# Fitting a helical minibinder to MORN repeat containing 2

How can a helix, whose backbone hydrogen bonds are mostly spent on itself, grip a surface of strands and loops? Its side chains must do the work. On our target, MORN repeat containing 2, they meet largely aromatic and aliphatic strands bordered by loops of mixed polarity.

The target sequence: DGECIRTPDGALVRHGDGIHTTPNGIIYTGTWKNDKMNGTGRLEHPSGAVYEGEFKDNMFHGLGTYLFPNGAKYIGNFNENKLEGEGEFIDTQGLEWSGTFHYTAAPGLKLKLEM

The starting 94-residue binder: SESERLSKEAEKLAKQAVKYGRRLKKNPNDKEAQKKAEETAKKFGKVLEELAKIFEKMSIKEMMNFKKEAEKYPYAQPIFAGFRIKLEPLLYLN

All structures and shifts in binding here are computed, and none has been checked by experiment. Each step mutates the binder and compares it with the reference, the best design so far.

## Pro89 to Asn

What does Pro89 to Asn do to binding strength? Predicted strength rises greatly, and this becomes the reference. Proline rests against target His45, whereas asparagine hydrogen-bonds to the backbone of target Asn81. Binder Glu88 gains a hydrogen bond to target Ser47, while binder Gln77 loses its bonds to target Thr92. Removing a rigid proline may let the fourth helix settle better.

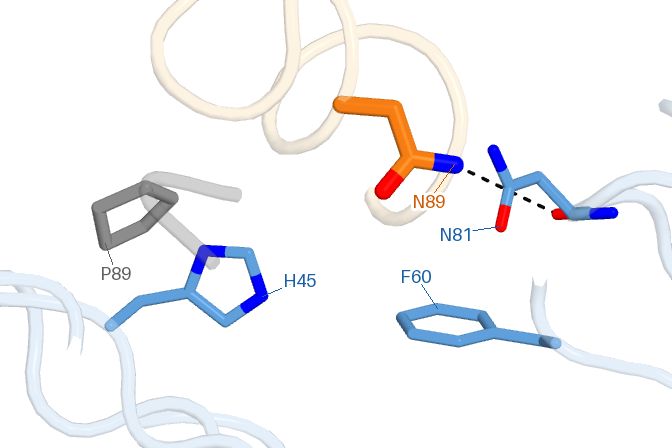
Pro89 (gray, overlaid on the new pose) to Asn (orange), with target His45, Phe60 and Asn81 (blue). The close-ups each come from a single predicted structure, whose polar contacts are dashed; the text follows the consensus of the predictions, so the two can differ.

## Tyr92 to Ile

Is Tyr92 to Ile enhancing, neutral or detrimental? Detrimental, by prediction, so tyrosine stays. Both side chains reach target Ile26 and His45 from the fourth helix, but isoleucine misses target Pro46. These contacts alone do not establish the cause.

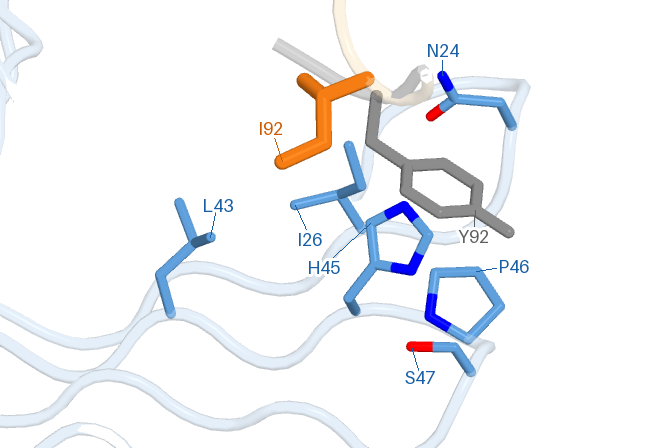
Tyr92 to Ile, with target Ile26, His45 and Pro46.

## Phe44 to Met and Arg84 to His

Does Phe44 to Met with Arg84 to His make a worse binder? No, it is predicted to be better, and both carry forward. In the second helix, phenylalanine lies against target Trp97 and Leu109, while methionine only grazes the latter. Histidine keeps arginine's contact with target Phe68. The contacts do not explain the gain, and neither mutation can claim it alone.

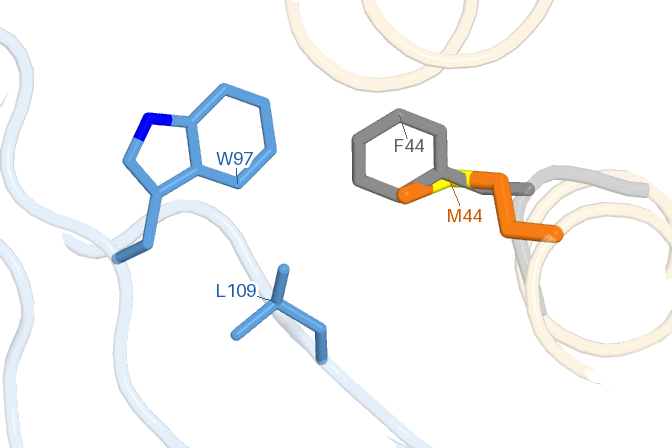
Phe44 to Met, with target Trp97 and Leu109.

## Leu48 to Ser

Is Leu48 to Ser likely to reinforce the interaction? Yes, modelled binding improves, and serine joins the reference. From the second helix, leucine leans on the target loop at Thr104, Ala105 and Ala106. Serine still touches target Ala106 and hydrogen-bonds to its backbone, suggesting that a small hydroxyl suits this loop better than hydrocarbon bulk.

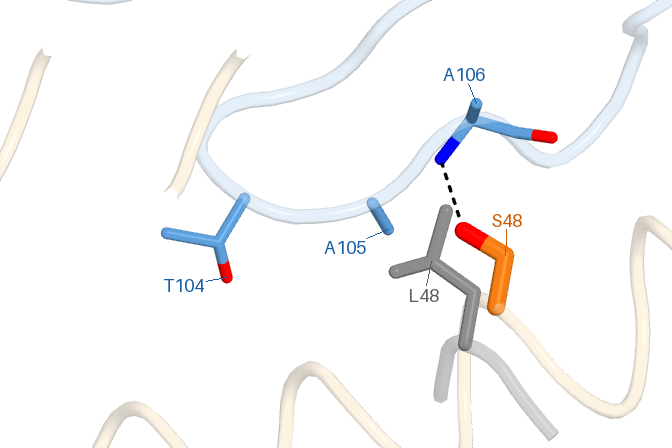
Leu48 to Ser, with target Thr104, Ala105 and Ala106.

## Ile79 to Leu and Glu88 to Phe

Do Ile79 to Leu and Glu88 to Phe affect binding? Not appreciably in the prediction, so neither is kept. Binder position 79 only skims the target either way. Phenylalanine trades glutamate's hydrogen bond to target Ser47 for packing against target Leu43, His45 and Ala49, perhaps an even exchange.

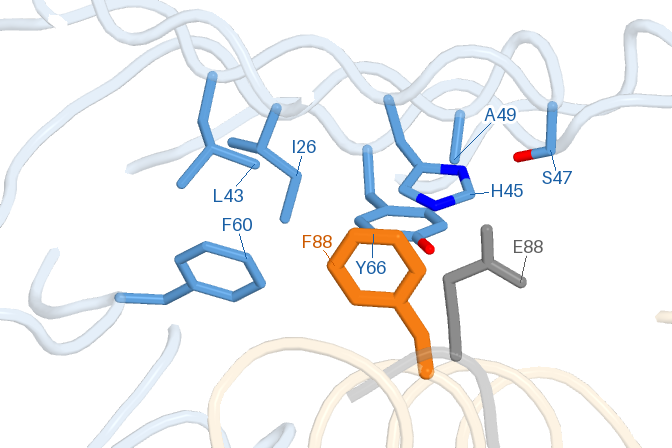
Glu88 to Phe, with target Leu43, His45, Ser47 and Ala49.

## Gly82 to Tyr

How does Gly82 to Tyr change binding strength? Computed strength falls, so glycine stays. Tyrosine presses on target Lys82, Leu83, Tyr103 and Thr104, where glycine makes little contact. Meanwhile the binder's second helix loses contacts with target Trp97, Ala105 and Pro107, so the ring may prop the surfaces apart.

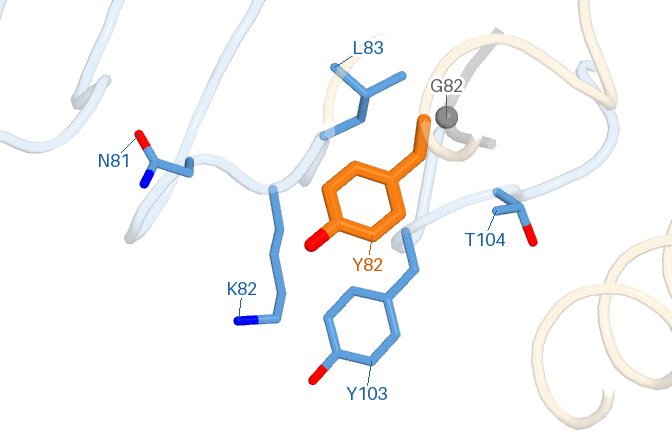
Gly82 to Tyr, with target Lys82, Leu83, Tyr103 and Thr104.

## Leu93 to Gln

How would you classify the effect of Leu93 to Gln on affinity? Predicted neutral, and the reference stands. Leucine covers target Ile26, Leu43 and His45, while glutamine finds no lasting partner. Binder Asn89 also loses its hydrogen bond, which suggests that bond is dispensable.

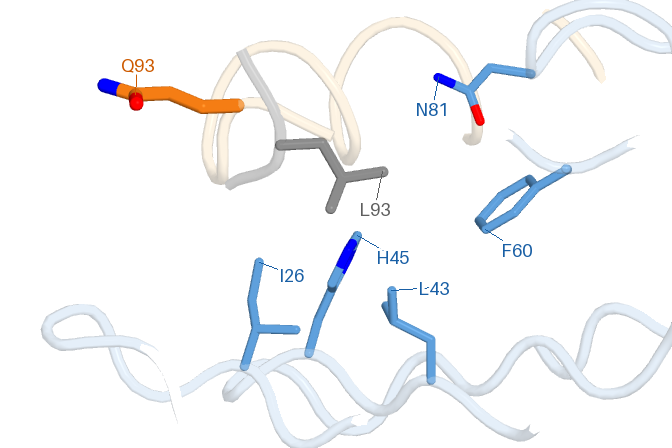
Leu93 to Gln, with target Ile26, Leu43 and His45.

## Pro78 to Val

Is the Pro78 to Val variant worse than the reference? No, it is modelled as equivalent, and proline stays. Both sit against target Phe89, Trp97 and Leu109, with valine also reaching target Phe101. Either compact nonpolar side chain seems to suit this greasy patch.

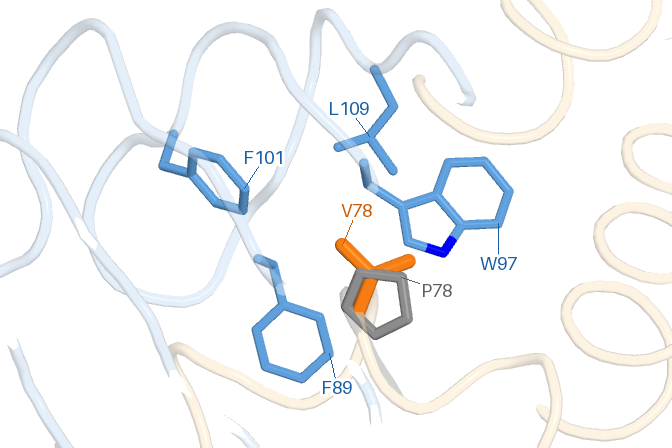
Pro78 to Val, with target Phe89, Trp97, Phe101 and Leu109.

## Lys25 to Leu and Glu49 to Lys

Will Lys25 to Leu and Glu49 to Lys reinforce binding? They are expected to leave it as it is, and neither is kept. Leucine extends lysine's contact with target Met115 to neighbouring Leu113 and Glu114. Binder position 49 touches target Pro107 with either charge, so charge may matter little there.

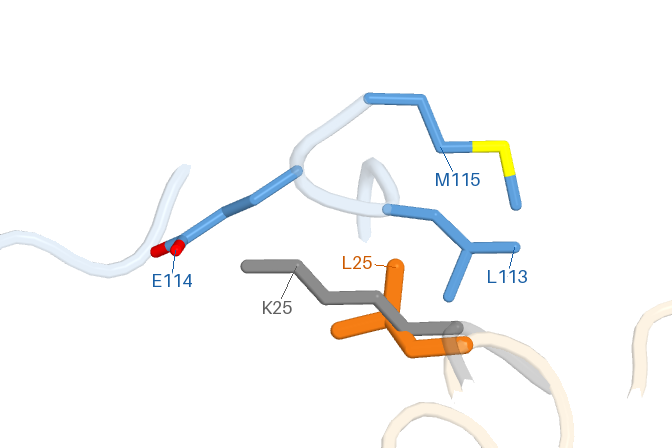
Lys25 to Leu, with target Leu113, Glu114 and Met115.

## Leu24 to Met

Does Leu24 to Met affect binding? The calculation suggests not, so leucine stays. Both reach target Leu113 from the first helix, presumably offering similar hydrophobic surface.

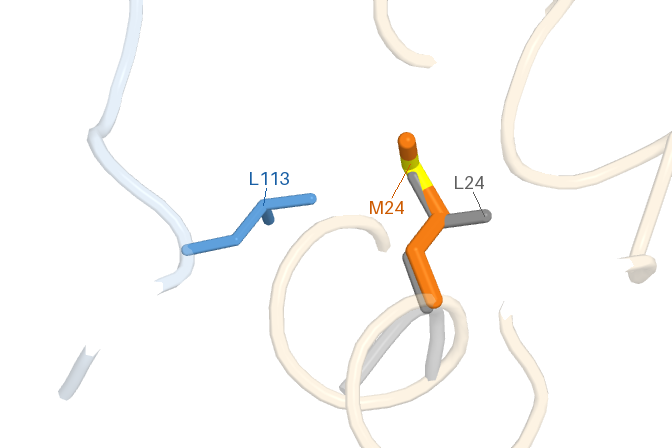
Leu24 to Met, with target Leu113.

## Tyr75 to Ala

What is the impact of Tyr75 to Ala? Predicted strength is essentially unaffected, and the reference holds. Tyrosine lies on target Gln93 and Leu95, while alanine merely brushes target Trp97. The ring apparently contributes little overall.

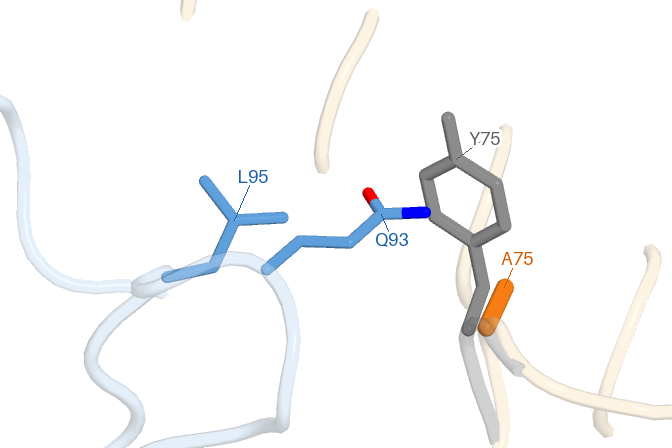
Tyr75 to Ala, with target Gln93 and Leu95.

## Gly21 to Trp and Glu88 to Leu

Is Gly21 to Trp with Glu88 to Leu enhancing, neutral or detrimental? Detrimental to computed affinity, so both are dropped. Where glycine scarcely reaches the target, tryptophan meets its Leu95, Leu111 and Leu113 and hydrogen-bonds to its Lys112 backbone. Leucine swaps the bond to target Ser47 for contact with target Tyr66 and Pro69. Added bulk may shift the binder, but either mutation could be responsible.

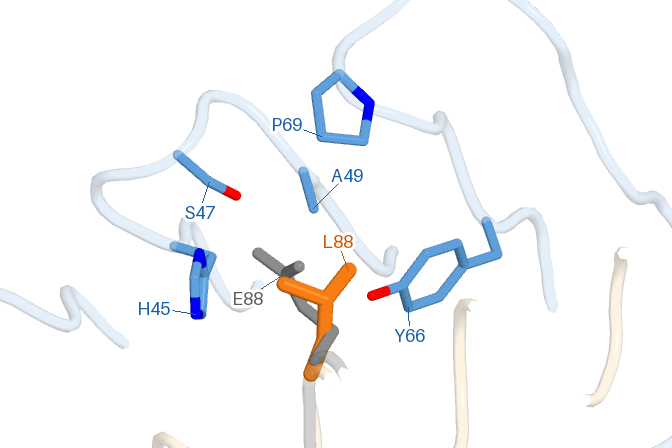
Glu88 to Leu, with target Ser47, Tyr66 and Pro69.

## Leu93 to Tyr

Does Leu93 to Tyr bind worse than the reference? No, it is predicted to be equivalent, and leucine remains. Tyrosine leaves the patch around target Leu43 to touch target Asn81 and hydrogen-bond to the backbone of target Asn58. This end of the binder seems accommodating.

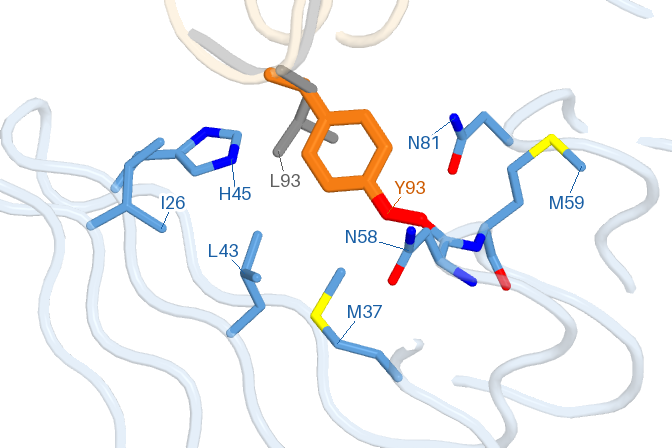
Leu93 to Tyr, with target Leu43, Asn58 and Asn81.

## Gln77 to Glu

Is Gln77 to Glu likely to reinforce the interaction? No, modelled binding stays about level, and glutamine is retained. Glutamate keeps the hydrogen bonds to target Thr92 and the packing against target Phe89, which may be why its charge is tolerated near target Asp91.

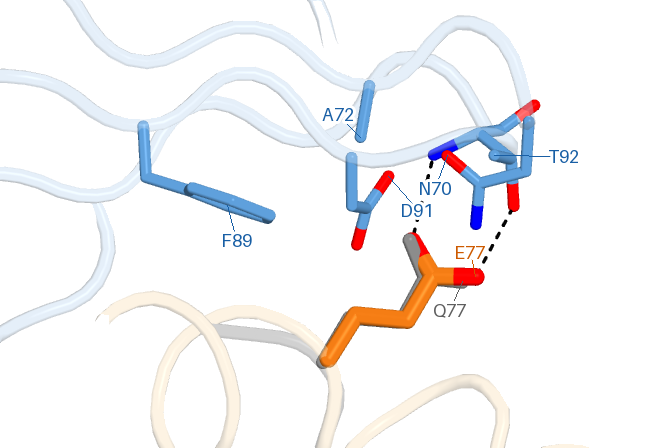
Gln77 to Glu, with target Phe89, Asp91 and Thr92.

## Tyr92 to Gly and Leu93 to Gln

Do Tyr92 to Gly and Leu93 to Gln alter binding? They do not appear to in the model, and neither is adopted. Both positions give up their packing around target Ile26 and His45, though glycine keeps the backbone hydrogen bond to target Asn24. Why this pair is tolerated when isoleucine at binder position 92 is not remains unexplained.

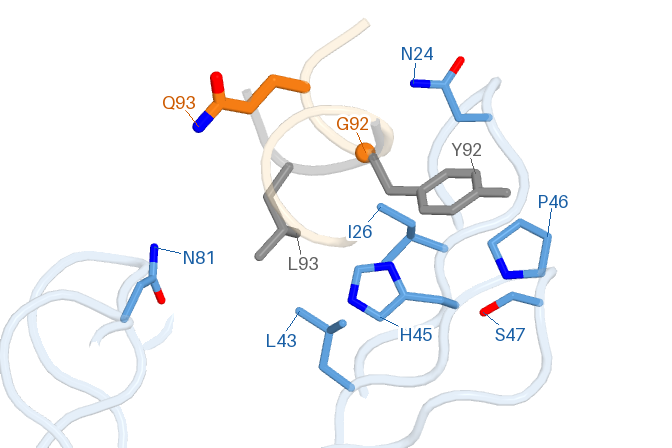
Tyr92 to Gly and Leu93 to Gln, with target Asn24, Ile26 and His45.

## Ala14 to Ile and Asn89 to Tyr

What do Ala14 to Ile and Asn89 to Tyr do to binding strength? It is predicted to decrease, so both are discarded. Isoleucine, like alanine, touches target Trp97, while tyrosine rests on target Asn81 without asparagine's hydrogen bond. Either larger side chain might disturb the fit, and we cannot separate them.

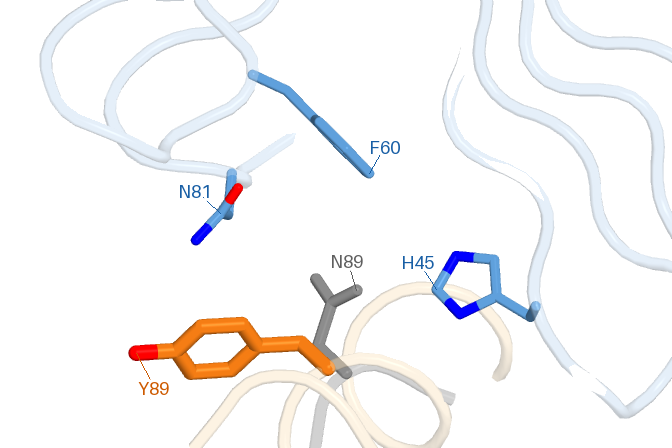
Asn89 to Tyr, with target His45, Phe60 and Asn81.

## Met44 to Ile

Is Met44 to Ile helpful, neutral or harmful? Neutral for computed affinity, so methionine stays. Contact moves from target Trp97 to target Leu109, plausibly one hydrophobic partner standing in for another.

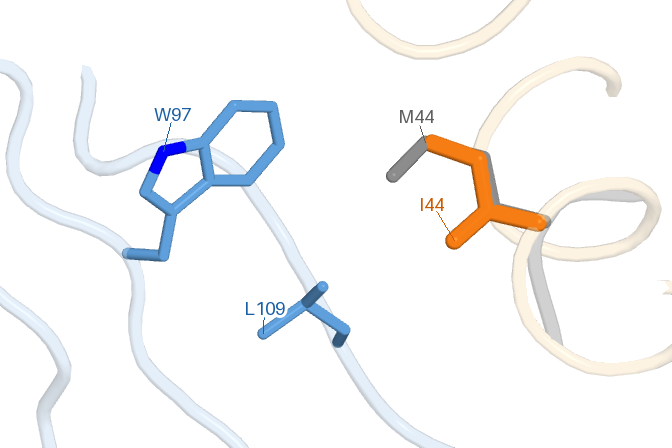
Met44 to Ile, with target Trp97 and Leu109.

## Ser48 to Leu and Gln77 to Glu

Is Ser48 to Leu with Gln77 to Glu worse than the reference? Yes, predicted binding is far worse, and neither is kept. Leucine touches target Ala106 but forfeits serine's hydrogen bond. Glutamate still bonds to target Thr92, adds target Asn70 and sits near the like charge of target Asp91. The earlier single mutations point to losing serine as the likelier cause, though glutamate may compound it.

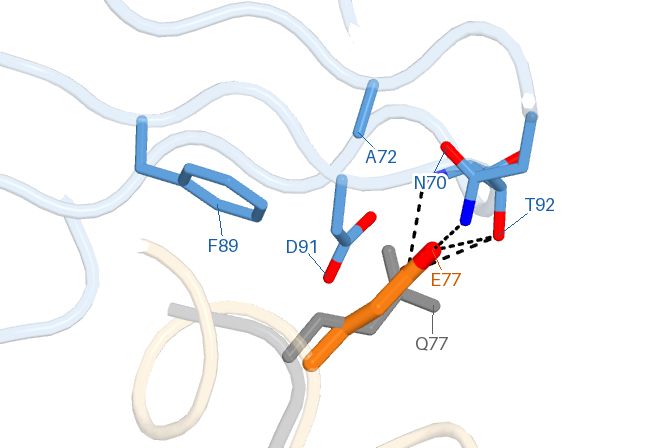
Gln77 to Glu, with target Asn70, Asp91 and Thr92.

## What this target asks of a binder

The best design combines Phe44 to Met, Leu48 to Ser, Arg84 to His and Pro89 to Asn. It is predicted to bind far better than the start, with a confidently modelled interface.

Its sequence: SESERLSKEAEKLAKQAVKYGRRLKKNPNDKEAQKKAEETAKKMGKVSEELAKIFEKMSIKEMMNFKKEAEKYPYAQPIFAGFHIKLENLLYLN

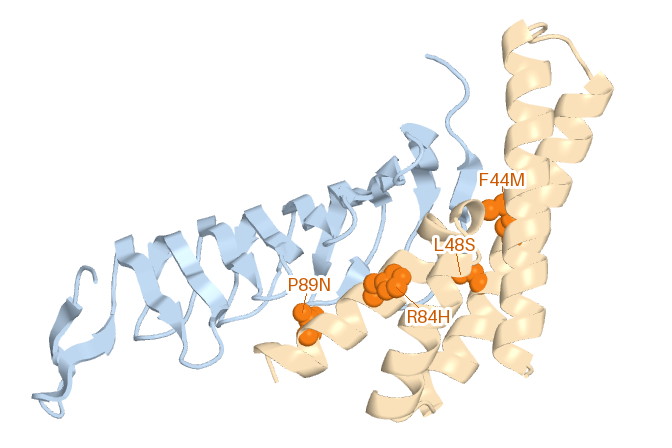
The final complex, with the target pale blue, the binder pale orange and side chains that differ from the start as orange spheres.

The binder's fourth helix carries most of the interface. Its Pro78, Ala81, His84 and Ile85 cover the target strands around Tyr66, Phe68, Phe89 and Trp97, although alanine and isoleucine are never varied there.

On the binder, the predictions most clearly favor small polar residues facing target loops: serine at 48, bonding to the backbone of target Ala106, and asparagine in place of proline at 89. They also favor Met44 and His84 as a pair, and accept isoleucine at 44 and valine at 78. Binder positions 24, 25, 49, 75, 77 and 93 allow some latitude.

The predictions argue against leucine at binder position 48, tyrosine at 82 and isoleucine at 92. They also disfavor the binder pairs Trp21 with Leu88 and Ile14 with Tyr89, so keeping positions 14, 21 and 82 small is the safer choice.